# Nanobody variants against ribosomal silencing factor RsfS

Target, bacterial ribosomal silencing factor RsfS: MTEEDAYKTARQVVEYALTKKAQDIWLMHIGHLSSIADYFVICQGDSEVQVRAIADAIVDGMQDEGVQVWHREGYDYLHWVLLDYVDVVVHVFHKDTRPFYGLERLWGDAEKEIFSE

Starting nanobody, numbered sequentially along its chain: QVQLQESGGGLVQPGSSLRLSCAASGFSFRLYNMHWVRQAPGKGPEWVSIIENYLGDTNYATSVKGRFSISRDNPSKTLYLQMNSLRPEDSAVYYCAREPPGDFVDYEKGEFPYRGQGTQVTVSS

Structure prediction before any mutation:
């Protein structure tokens, strides 16, 4: 996947997250800081039900675009759902979990776009 | 399906070095913070070290800082612990551990649900 294709994938993820009213959506370019991915998409839901709805909207919508998730985790507890699209990694947090995970350290160095309803 | 398999332990003299390895499978290894935890006979688990996934930052328990070095190789899905200047009090079963998704973990108590079977390190004269 090219970096341009990864950006398009990340933007598509954002659009699907917005269909379920995901909050505080951050699209972060991390490919120049880390080799683990080109982009992160980070967002949150207010409840476990909403976290599930956001994650499902992303997986189903990206599948309709012809993009299959490589790995997904976190569905047992729905406080941190991880969707691995290889060059794009999606984190869907319950609102109570997001500040704890330490993503603050990434915020200062990464180029980012913020989306809200 | 999370699988963690430690190796590299053994019986060594004080002042020796050992390198522990941990082979991981069944999850997106590169996306998780990874830890080493140890447990000596008759004692509770003790957290040893963390390596973070995003920027690769590391931290260590005070008892091992300056002597141990944690590292990872994401392509091979392998976690390492280089242990230098080993002391008898370092003798323990060493476990590699993965952070659970979305759960809070008390690292100081060494309570990790995703860990391997461990590898024994014995330091004696």

All structures here are computed models of the complex, and the binding outcomes are predictions drawn from them, not measurements.

## CDR1 and CDR2 around target I36

The first variant carries R30Y in CDR1. Binder R30 forms a salt bridge with target D84, hydrogen-bonds to the backbone of target I36 and V86, and rests against I36. Predicted binding is greatly reduced relative to the starting design, and the model cannot place the variant reliably. Tyrosine probably cannot replace arginine's positive charge and multiple hydrogen-bond donors.

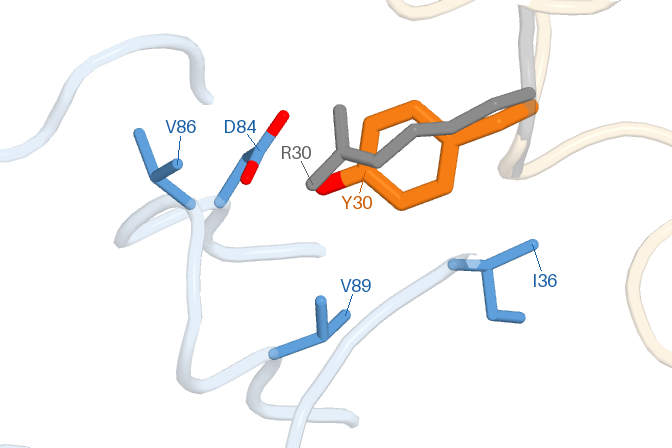
R30Y laid onto the earlier design's pose, with the old side chain in gray, the new one in orange, and target I36, D84, V86 and V89 in blue. Only one of the repeated predictions is pictured each time, with dashes for its possible hydrogen bonds; only those that persist from model to model count as bonds in the text.

Y54N changes a CDR2 tyrosine that lies against target I36, F40, L103 and L106 and makes a backbone hydrogen bond to target S34. The calculation disfavors it. No dependable pose emerges, but a small polar amide seems a poor match for this hydrophobic patch.

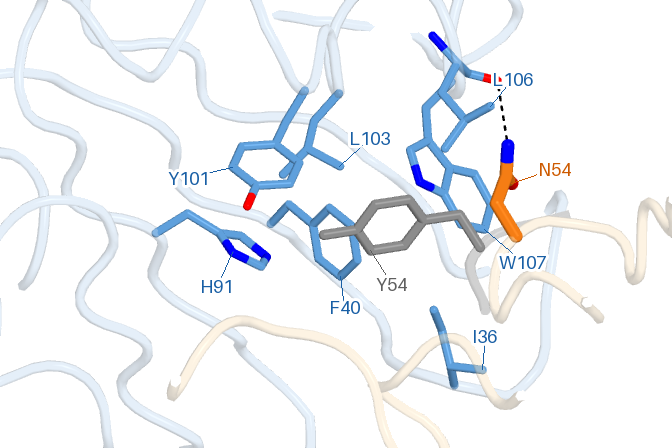
Y54N among target residues including I36, F40, L103 and L106.

Next door, L55Q replaces a leucine that only grazes target L33 and R105. The predicted effect is negative, so the starting design remains the best design so far. The variant's placement is uncertain, and leucine's faint contacts do little to explain the result.

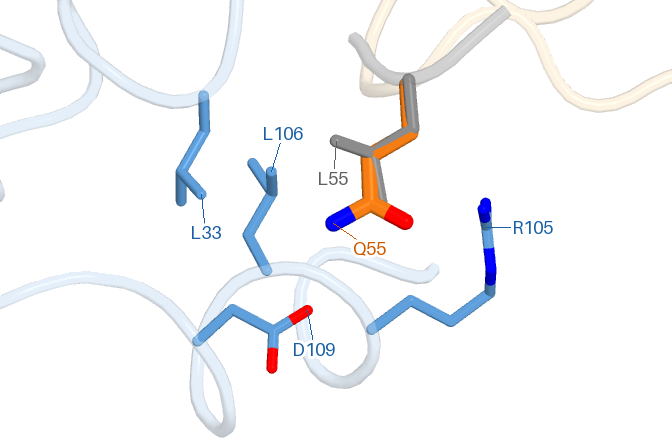
L55Q laid onto the earlier design's pose, with target L33, R105, L106 and D109.

## CDR2, CDR3 and the target's aromatic residues

Y54F+P101L removes the hydroxyl from the tyrosine on the hydrophobic patch and replaces a CDR3 proline that rests on target W80. Predicted binding is improved, and both mutations are carried forward. The pose shifts: binder F54 meets target I36, F40, L106 and W107, binder L55 reaches W107, and binder L101 spans target E73, W80 and L82. The salt bridges from binder E52 and D57 to target R105 are lost. Broader nonpolar packing may outweigh that loss, though neither mutation can be credited alone.

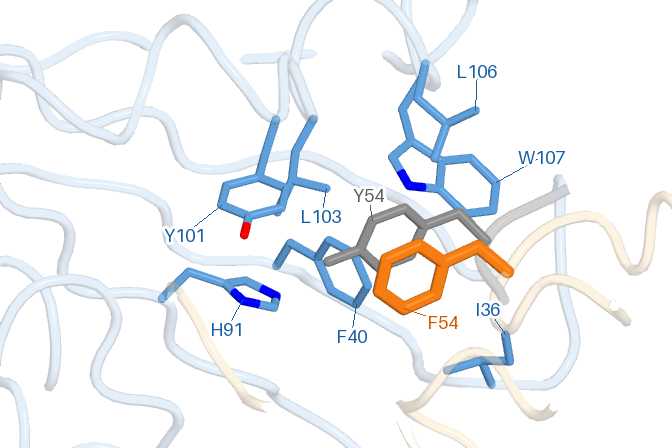
Y54F with target residues including I36, F40, L106 and W107.

L101W puts a larger ring system where leucine touches target E73, W80 and L82. Predicted binding is essentially unchanged, and leucine stays. Tryptophan keeps those contacts and adds a hydrogen bond to the backbone of target W80, with no evident net benefit.

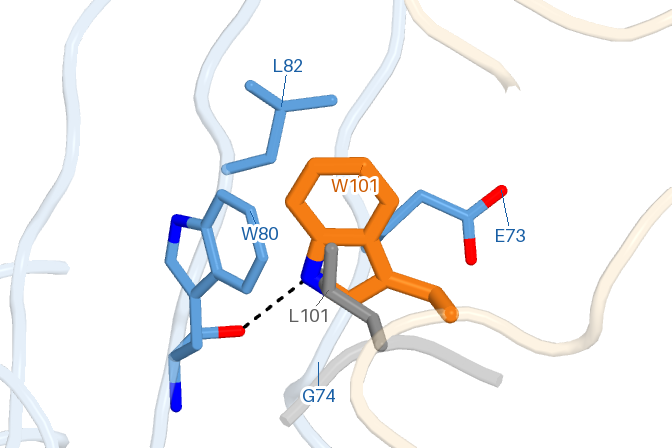
L101W beside target E73, G74, W80 and L82.

In CDR2, N53P replaces an asparagine in marginal contact with target I36. By the model, this variant is more likely to bind, and it becomes the best design so far. Proline touches I36 just as lightly, and binder L55 loses its packing against target L106, so the contacts do not explain the gain. Proline's restricted backbone might hold the loop in a suitable shape.

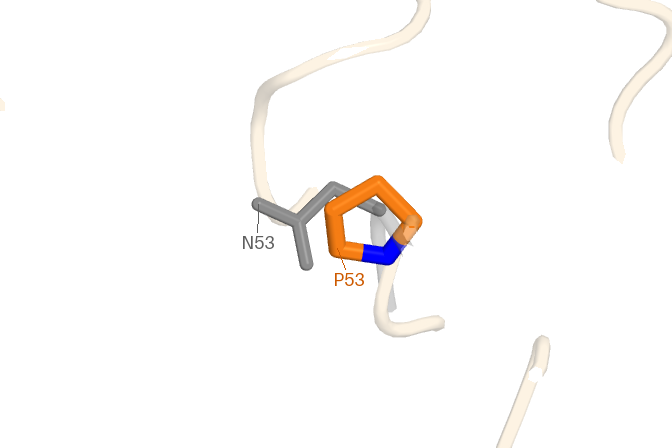
N53P, with no target residue near enough to be drawn.

G102P introduces proline into CDR3, at a glycine that skims target Y77, H79, W80 and Y101. It is far inferior by the score. The proline sits against W80, while binder L55 loses target W107. The loop may need backbone angles that glycine allows and proline forbids.

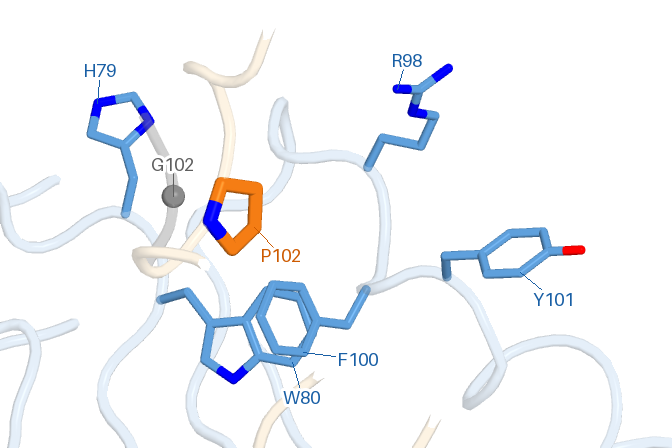
G102P near target H79, W80, R98, F100 and Y101.

## The target's strands and the W107 edge

S28G removes the CDR1 side chain at a position that hydrogen-bonds to target D84. Predicted binding is reduced. Glycine only brushes target W70, H71 and D84, while binder Y32 gains packing against target E73 and binder L55 trades target W107 for L106. The missing hydrogen bond is the likeliest cost.

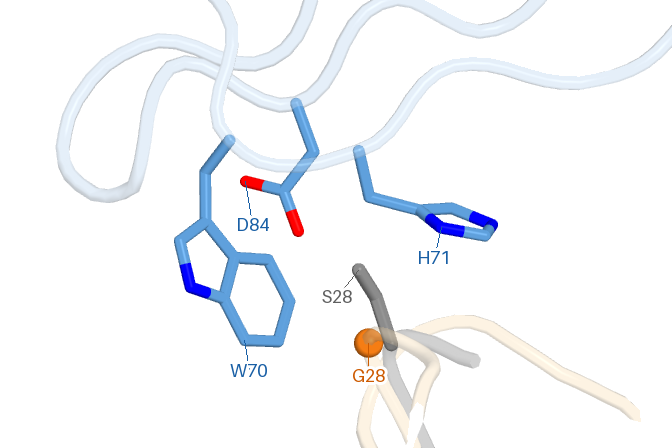
S28G beside target W70, H71 and D84.

L101F replaces the CDR3 leucine, which in the best design so far lies against target E73 and W80. The calculation strongly disfavors this variant. Phenylalanine keeps both contacts and adds target G74 and L82, while binder L55 again moves from target W107 to L106. Bulk alone is no explanation, since tryptophan is tolerated here, albeit before N53P. The contacts leave the cause unclear.

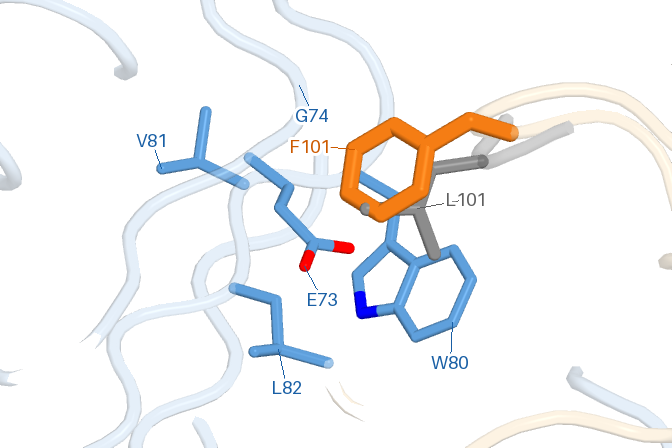
L101F with target E73, G74, W80, V81 and L82.

L55E places a negative charge where the CDR2 leucine leans on target W107. The model rates it less likely to bind. Glutamate finds no stable partner, although binder Y32 gains a hydrogen bond to target H71 and packing against target E73. Together with L55Q, this suggests that position 55 prefers a nonpolar side chain.

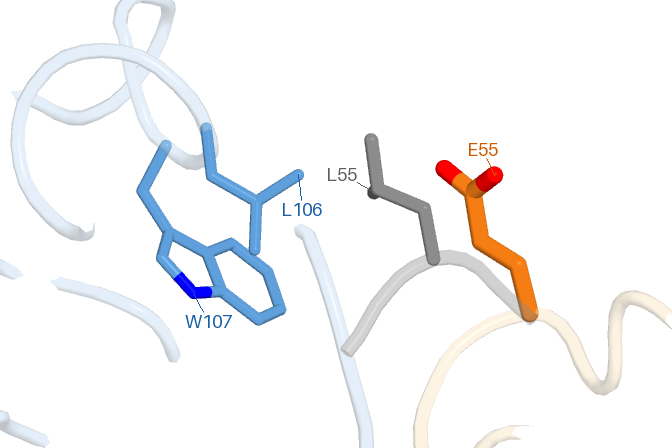
L55E next to target L106 and W107.

L101I exchanges the leucine on target E73 and W80 for its isomer. The predicted effect is strongly negative. Isoleucine touches target E73, W80 and L82, but binder F54 and L55 both lose target W107, and binder F104 loses target F100. Branching closer to the backbone may reposition CDR3 and disturb packing farther away.

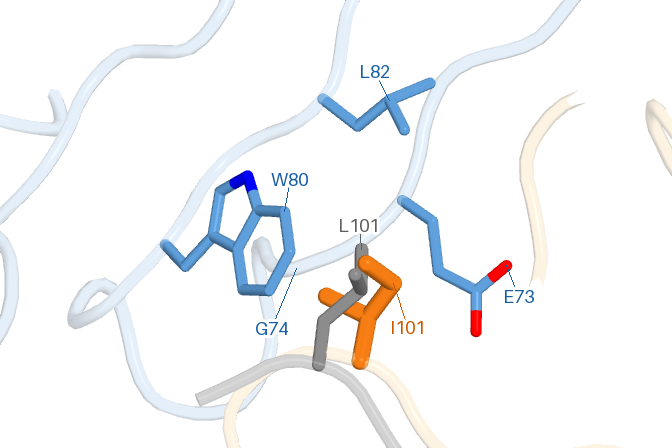
L101I against target E73, G74, W80 and L82.

## CDR3 at target Y77

D103I replaces a CDR3 aspartate that lies against Y77, in a target loop. The variant is favored by the calculation and becomes the best design so far. Isoleucine keeps the Y77 contact, while binder Y32 gains packing against target E73 and binder L55 against target L106. A hydrocarbon side chain probably suits the aromatic ring better than a carboxylate, which is costly to shield from water.

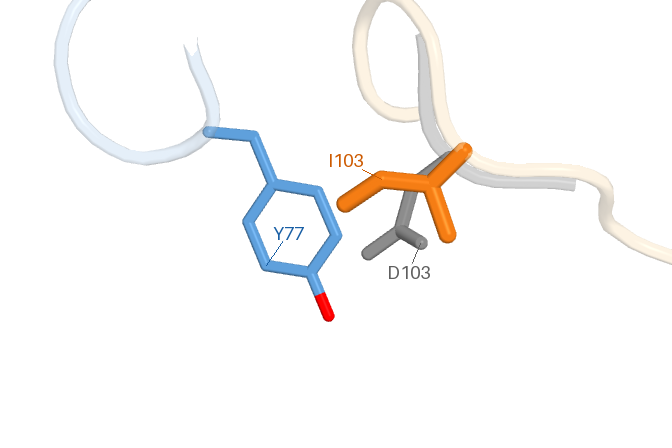
D103I alongside target Y77.

## The surfaces around target D84 and F40

L31I+Y32T changes adjacent CDR1 residues. Binder L31 nestles against target L82, D84 and V89, and binder Y32 both packs against and hydrogen-bonds to target E73. Predicted binding is sharply reduced. Isoleucine retains only L82, threonine makes no lasting contact, and binder S28 loses its packing against target H71. Both new side chains seem to lack the necessary reach, but their effects cannot be separated.

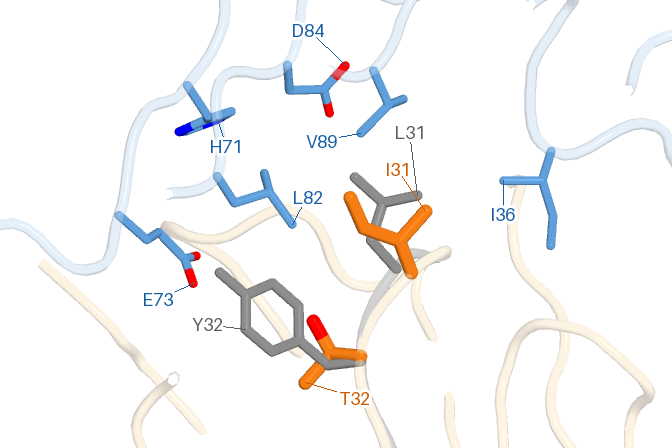
L31I+Y32T with target residues including E73, L82, D84 and V89.

L31D alters only the leucine that touches target L82, D84 and V89. By the model, this variant is much less likely to bind, and it has no trustworthy pose. Aspartate would presumably give up nonpolar packing and bring a negative charge close to that of D84.

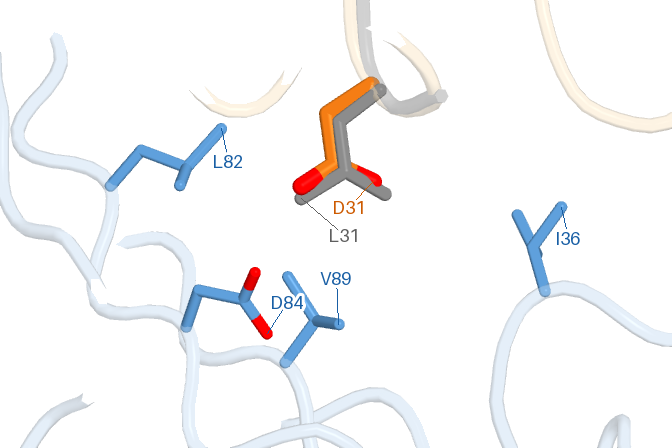
L31D laid onto the earlier design's pose, with target I36, L82, D84 and V89.

F54M+G102S replaces the CDR2 ring lying against target I36, F40, L103, L106 and W107, along with the CDR3 glycine that grazes target H79, W80 and Y101. The pair is inferior by the score. Methionine keeps I36, F40 and W107 and makes a backbone hydrogen bond to target S34, while serine makes one to target Y101. Binder L31 gains target I36, but binder L55 and I103 lose target L106 and Y77, respectively. Lost packing may outweigh the new bonds, and either mutation could be responsible.

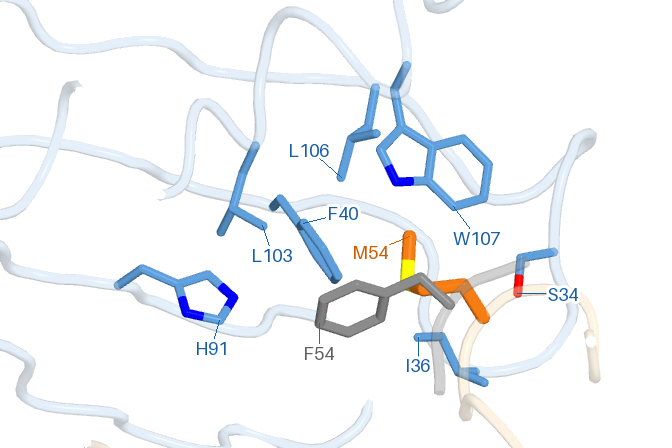
F54M among target residues including S34, I36, F40, L106 and W107.

S28N enlarges the CDR1 serine that touches target H71 and hydrogen-bonds to target D84. The predicted effect is large and negative, with no reliable placement of the binder. Considered alongside S28G, this suggests a site that needs a hydrogen-bond donor as compact as serine.

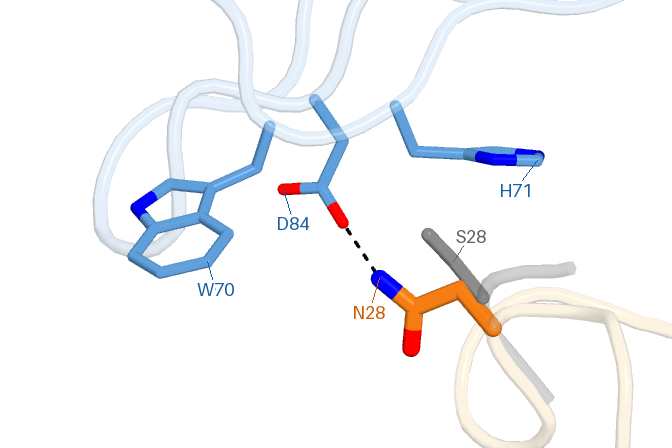
S28N near target W70, H71 and D84.

G26H adds a side chain to a CDR1 glycine at the fringe of target H71. The calculation disfavors it. Histidine makes no firmer contact with H71, while binder S28 loses its packing there and binder F54 loses target L103. The mutation may disturb the loop's shape without adding a useful interaction.

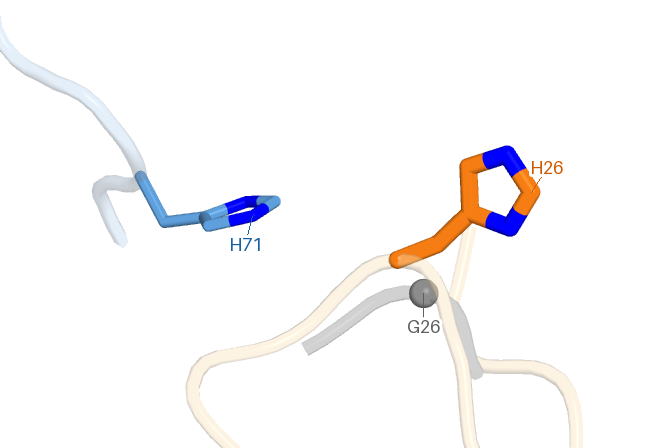
G26H beside target H71.

## The interface as a whole

The best design overall carries N53P+Y54F+P101L+D103I. Its predicted binding is greatly improved over the start, and its interface is modeled with confidence.

Final sequence: QVQLQESGGGLVQPGSSLRLSCAASGFSFRLYNMHWVRQAPGKGPEWVSIIEPFLGDTNYATSVKGRFSISRDNPSKTLYLQMNSLRPEDSAVYYCAREPLGIFVDYEKGEFPYRGQGTQVTVSS

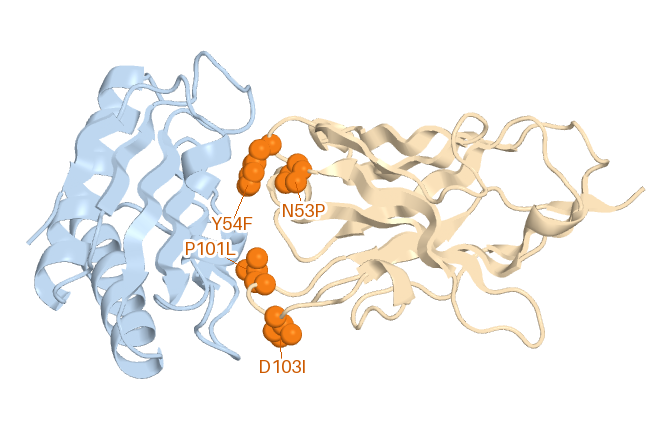
The whole final complex, with the target in pale blue, the binder in pale orange, and side chains that differ from the start as orange spheres.

Against RsfS, the predictions favor precise polar contacts combined with well-fitted nonpolar packing. Target D84 takes a small hydroxyl from binder S28 and a positive charge from binder R30, while binder L31 covers the neighboring target L82 and V89. Target E73 pairs with binder Y32 and R98, although no variant isolates either one.

In the binder's CDR2, the favored arrangement is an aromatic ring at 54 on the patch around target F40, leucine at 55 beside target L106 and W107, and proline at 53. In CDR3, it is leucine at 101 against target W80, glycine at 102, and nonpolar isoleucine at 103 against target Y77. Binder F104, never varied, rests on target F100.

The predictions argue against polar or acidic replacements for binder L31, F54 and L55, and against giving up R30, S28 or the glycines at 26 and 102. They also discourage treating hydrophobic side chains as interchangeable: position 101 tolerates tryptophan, yet phenylalanine and isoleucine are strongly disfavored there even with their local contacts intact.